The target is an archaeal lysozyme, with the sequence: MRLLKKVNHLVVHCAATKSNQDVTISDLYQWHVKDNGWSDIGYHYFVKFDGSVHPCRDVTYQGAHCKKVNDQSIGICMEGGYGGVNNFTEVQLDALWELLSKLKLQYPNACVNGHSHFDDKACPSFQVTQWYESMLENKGLYL

The starting antibody Fv, its heavy (HC) and light (LC) chains each numbered sequentially, is: VH: DVQLQESGPGLVKPSQSLSLTCTVTGYSITNRAQKNWIRQFPGNKLEWMGYINSDGTTYYNPSLKSRISITRDTSKNQFFLQLNSVTTEDTATYYCAITGRGVEYWGQGTLVTVSA VL: DIVLTQSPTIMSVSPGEKVTLTCSASSSVSEIYFYWYQQKPGSSPKVWIYSTSNLASGVPARFSGSGSGTSYSLTISSMEAEDAASYFCLQGKTRPKTFGGGTKLELK

All structures and effects on binding are computed rather than measured, and reflect how a predictive model judges the interface.

The CDR-H2 substitution HC S54K is predicted to weaken binding relative to the starting design, which serves as the first reference. The serine hydrogen-bonds to target E137 through both its backbone and its side chain, whereas the lysine variant cannot be placed with confidence. Although lysine complements the charge of glutamate, it is probably too long to reproduce this close pairing. The serine stays.

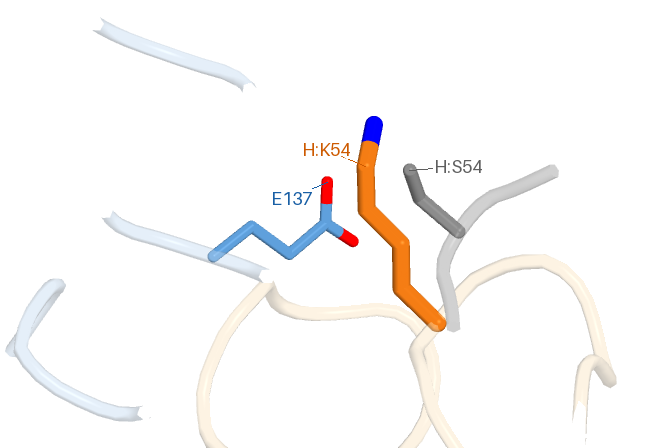
HC S54K beside target E137, with the old side chain in gray, the new one in orange and the target in blue. The close-ups each come from a single predicted structure, whose polar contacts are dashed; the description keeps to bonds found in a majority of the models.

The interaction between the target and the HC R101E variant is expected to suffer. In CDR-H3, the arginine rests against target L141 and forms a backbone-to-backbone hydrogen bond with target G140. Glutamate yields no reliable pose. A shorter, negative side chain may be ill suited to a target helix that already carries E133 and E137, and the reference is unchanged.

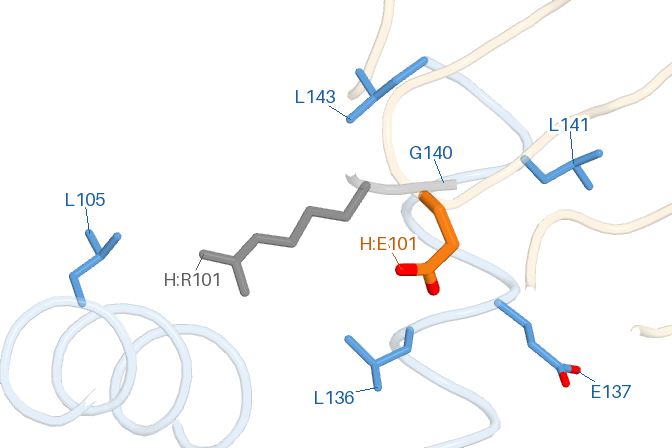
HC R101E with target L105, L136, E137, G140, L141 and L143.

Relative to the reference, LC N54F makes the predicted interaction stronger. The asparagine in CDR-L2 has no persistent contact, but the phenylalanine lies against target L105. Covering a leucine with an aromatic ring plausibly extends the hydrophobic part of the interface. This design becomes the reference.

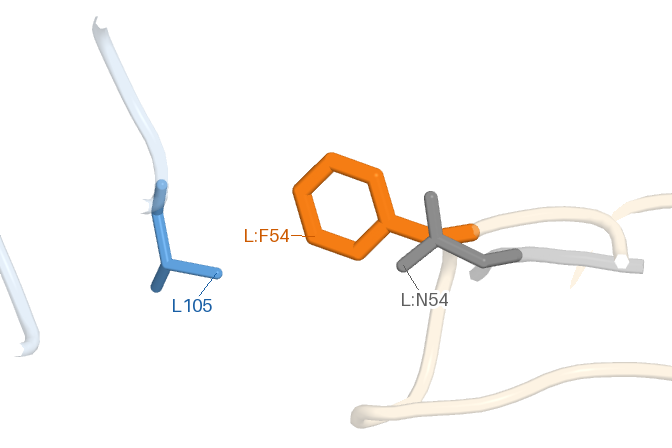
LC N54F beside target L105.

With HC R101Y present, the binder's modelled hold on the target loosens greatly. The arginine contacts target L141 in the reference, while the tyrosine variant has no dependable placement. A rigid ring may be a poor substitute for a flexible, charged chain, though no contacts are available to confirm this. The arginine is retained.

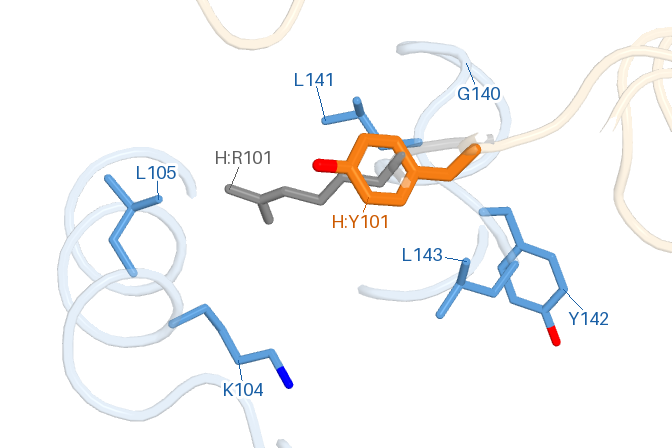
HC R101Y with target K104, L105, G140, L141, Y142 and L143.

In models of the complex, the HC Y27E/HC R101I/LC I32S variant binds far less favorably than the reference. Beforehand, HC Y27 in CDR-H1 grazes target L143, HC R101 meets target L141, and LC I32 in CDR-L1 sits against target S101. Afterwards the pose is uncertain, and the loss cannot be assigned to any one substitution. None is kept.

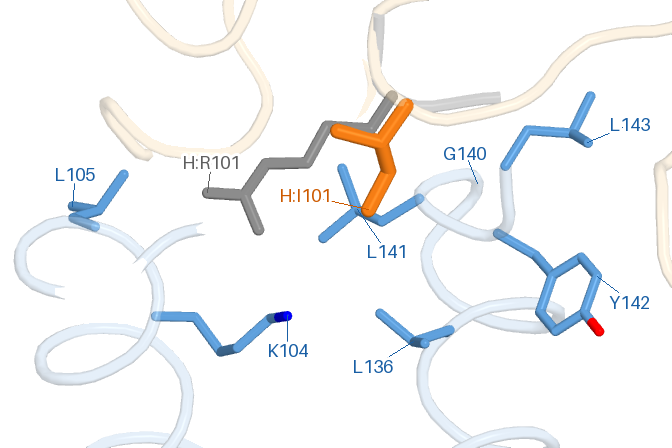
HC R101I, with the variant laid onto the earlier pose, among target K104, L105, L136, G140, L141, Y142 and L143.

The CDR-L1 substitution LC Y33H is predicted to weaken binding. Tyrosine does two jobs here, hydrogen-bonding to target W97 and pressing against target K139 and L141. The histidine variant finds no convincing pose, perhaps because its smaller, more polar ring cannot span both roles. The tyrosine remains.

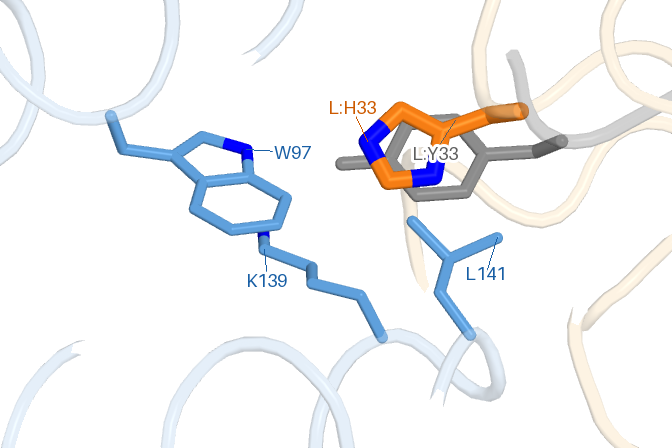
LC Y33H with target W97, K139 and L141.

The interaction between the target and the LC G92V variant is expected to benefit. In CDR-L3, glycine only brushes target K139, and valine adds an equally light contact with target L141. Larger changes occur elsewhere: HC Q34 and HC Y51 gain hydrogen bonds to the backbone of target N138, and HC R101 gains a salt bridge with target E133. Meanwhile HC R32, A33 and R101 lose packing against target Y142, L143 and L141, respectively. Valine may therefore act indirectly, by adjusting how the Fv is seated. The design becomes the reference.

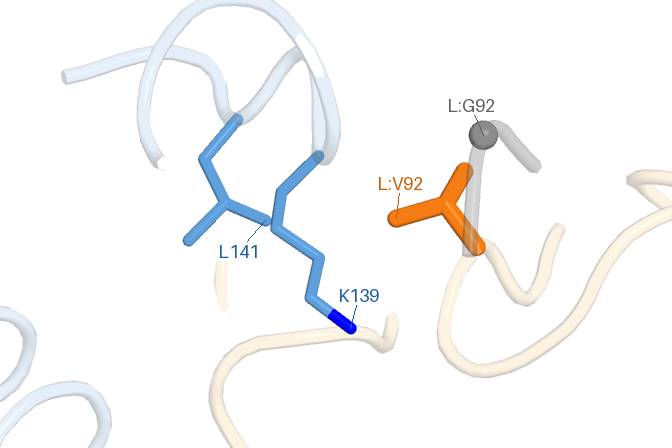
LC G92V with target K139 and L141.

Relative to the reference, HC Y51W/HC R101Y/LC V92N makes the computed interaction much weaker. Tryptophan at HC 51, in CDR-H2, lacks the tyrosine hydroxyl and replaces the hydrogen bond to the target N138 backbone with a glancing contact. Tyrosine at HC 101 gives up the salt bridge to target E133 and the contact with L136, rests on L141, and shifts its backbone bond from L141 to Y142. Asparagine at LC 92 gains a hydrogen bond to the target K139 backbone, which evidently does not compensate. Since HC R101Y also fares poorly alone, it is a likely contributor. All three are discarded.

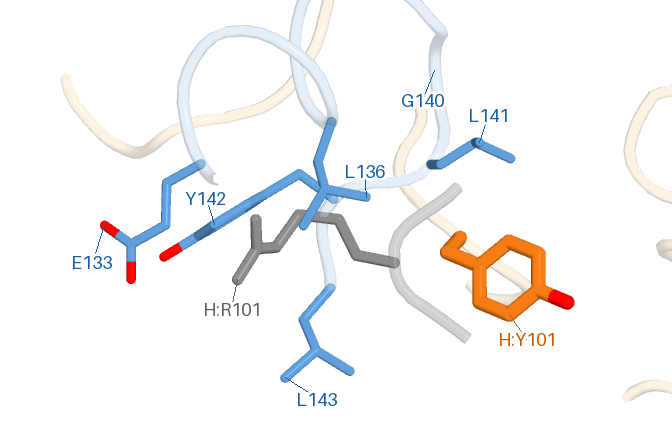
HC R101Y with target E133, L136, G140, L141, Y142 and L143.

With HC N53L/HC G102L/LC S30G present, the binder's hold is predicted to tighten. Leucine at HC 53, in CDR-H2, lies against target E137 just as asparagine does. In CDR-H3, glycine at HC 102 offers only a backbone bond to target L143, whereas leucine bonds to the backbone of target Y142 and also packs against that residue. LC 30, in CDR-L1, loses a faint contact with target E98. Elsewhere, HC R32 reaches target S134 and LC E31 reaches target L105, while HC R101 loses its salt bridge and comes near the like-charged target K104. The added packing is a plausible source of the gain, but no substitution is isolated. All three enter the reference.

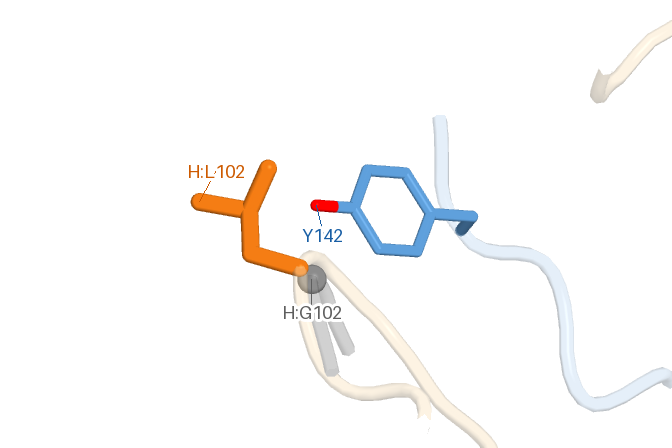
HC G102L beside target Y142, with the old binder laid onto the new pose.

In models of the complex, the HC L102W/LC S51L/LC F54M variant binds far less favorably than the reference. Tryptophan at HC 102 leaves target Y142, forfeiting the backbone bond, and leans on L143 instead. In CDR-L2, leucine at LC 51 firms up marginal contacts with target L105 and L143, but methionine at LC 54 loses the ring's contacts with target L105 and P108. The framework residue LC Y50 also parts from target L143. Hydrophobicity alone thus seems insufficient without the matching shape, and the reference stands.

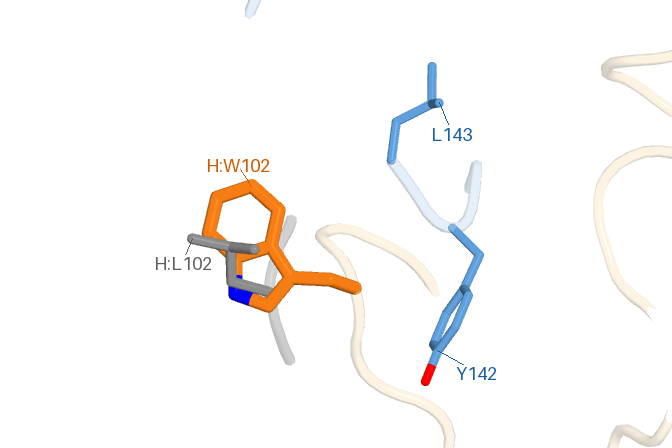
HC L102W with target Y142 and L143.

The CDR-H2 substitution HC L53E is predicted to weaken binding. Glutamate keeps the contact with target E137 and adds a hydrogen bond to target N138, but it brings two negative charges together. Packing is also lost at HC L102, LC E31 and LC Y50. Repulsion probably outweighs the new bond, and the leucine is kept.

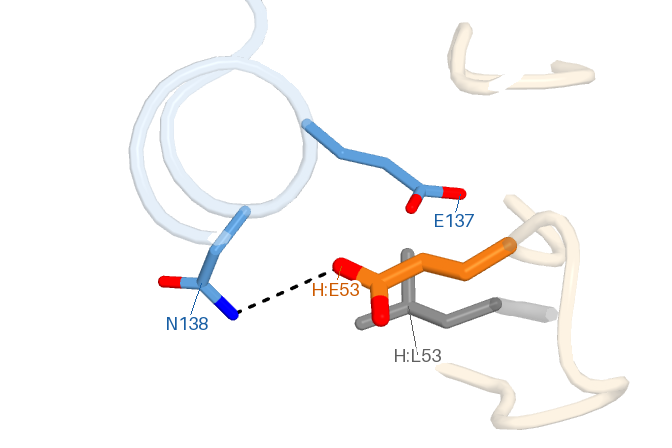
HC L53E with target E137 and N138.

The interaction between the target and the HC R32T/HC L102V/LC V92Y variant is expected to suffer severely. In CDR-H1, threonine at HC 32 touches target E137 and Y142 but cannot form the arginine's salt bridge with E137. Valine at HC 102 exchanges both interactions with target Y142 for a backbone bond to L143, and tyrosine at LC 92 settles against target L141. The whole pose shifts, and HC Q34 and HC Y51 lose their hydrogen bonds to the backbone of target E137 and N138. These polar anchors appear to matter, although the responsible substitution is unclear. The design is set aside.

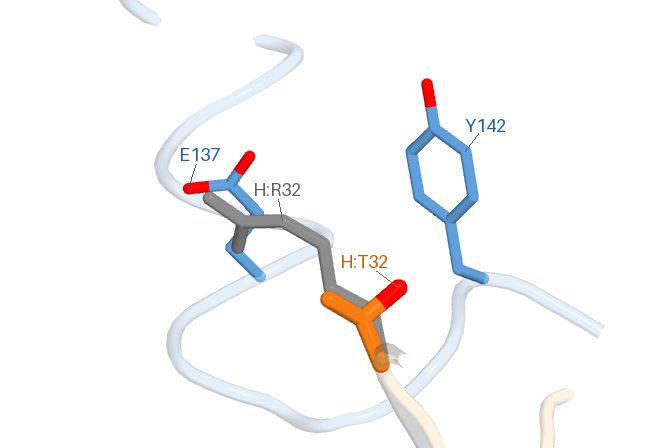
HC R32T with target E137 and Y142, with the old binder laid onto the new pose.

Relative to the reference, HC G100T makes the predicted interaction weaker. Neither glycine nor threonine does more than skim the target near L141 and Y142. However, the neighboring HC R101 and L102 lose their backbone bonds to those residues, and the leucine loses its packing, even as the salt bridge from HC R101 to target E133 returns. Glycine may permit a CDR-H3 conformation that a branched residue disfavors, and it is retained.

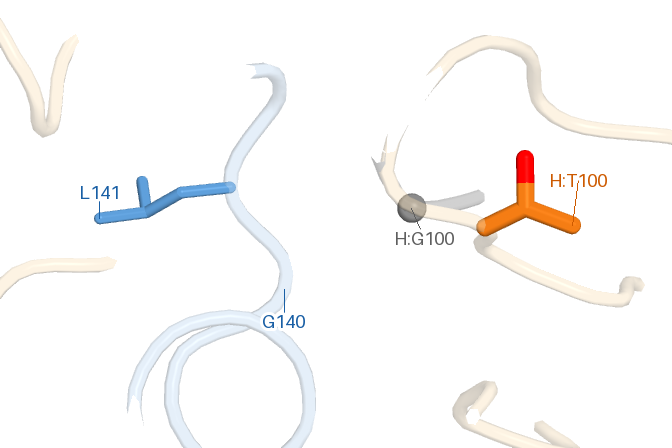
HC G100T with target G140 and L141.

With HC A33K present, the binder's modelled hold loosens. The CDR-H1 alanine scarcely meets target E137, while lysine reaches the backbone of target Y142 and hydrogen-bonds to it. Around it, HC R32 gains a salt bridge with target E133 but leaves S134, and HC R101 moves from target L136 to L141. These mixed changes do not clearly explain the decline. The alanine stays.

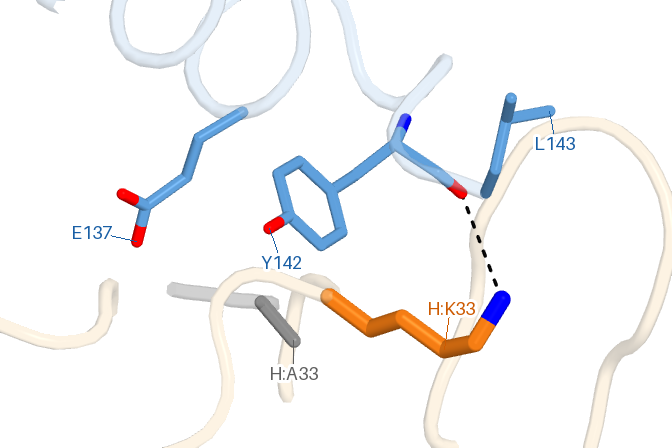
HC A33K with target E137, Y142 and L143.

In models of the complex, the HC R101I/HC L102N/LC Y33F variant binds far less favorably than the reference. Isoleucine at HC 101 keeps the contact with target L136 but loses the backbone bond to L141. Asparagine at HC 102 abandons target Y142 for a hydrogen bond to the L143 backbone. Phenylalanine at LC 33, lacking a hydroxyl, merely touches target W97 and no longer covers K139 or L141. Several anchors fail together, so their shares cannot be separated, and the reference is unchanged.

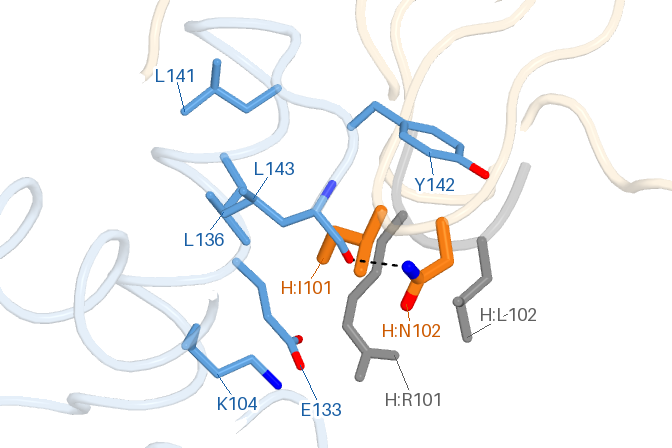
HC R101I/HC L102N with target K104, E133, L136, L141, Y142 and L143.

The best design overall carries HC N53L/HC G102L/LC S30G/LC N54F/LC G92V. It is predicted to bind far better than the start, with moderate confidence in its interface, and its sequence is: VH: DVQLQESGPGLVKPSQSLSLTCTVTGYSITNRAQKNWIRQFPGNKLEWMGYILSDGTTYYNPSLKSRISITRDTSKNQFFLQLNSVTTEDTATYYCAITGRLVEYWGQGTLVTVSA VL: DIVLTQSPTIMSVSPGEKVTLTCSASSSVGEIYFYWYQQKPGSSPKVWIYSTSFLASGVPARFSGSGSGTSYSLTISSMEAEDAASYFCLQVKTRPKTFGGGTKLELK

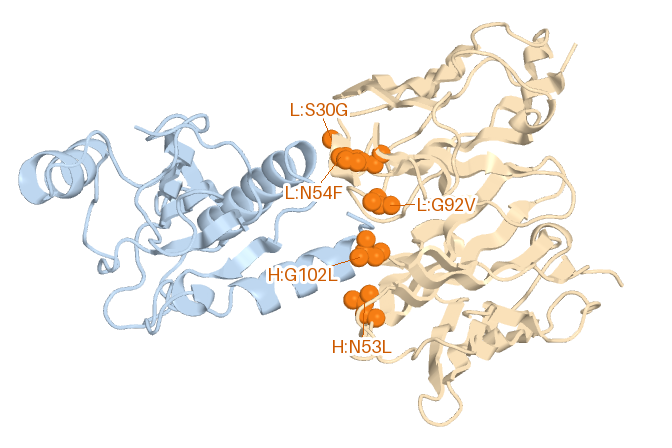
The final complex, with the target in pale blue, the binder in pale orange and the side chains that differ from the start as orange spheres.

Against this target, the predictions favor polar anchoring at the end of its C-terminal helix, combined with close packing on the tail that follows. Target E137 and N138 are best served by arginine at HC 32, a small hydroxyl at HC 54, and the backbone-binding side chains of HC Q34 and Y51. CDR-H3 pairs with the backbone of target L141 and Y142, and does best with glycine at HC 100, arginine at HC 101 and leucine at HC 102, though the leucine is never tested alone. On the light chain, the models prefer tyrosine at LC 33 for target W97, K139 and L141, an aromatic ring at LC 54 for target L105 and P108, and valine at LC 92. LC I32, Y35 and Y50 complete the cover over the target's tail.

The predictions disfavor a negative charge at HC 53, lysine at HC 33 or 54, and every replacement tried for HC R101 or LC Y33. They also suggest that an extra hydrogen bond or salt bridge is a poor trade when it disturbs the backbone pairing or the packing around target L141, Y142 and L143.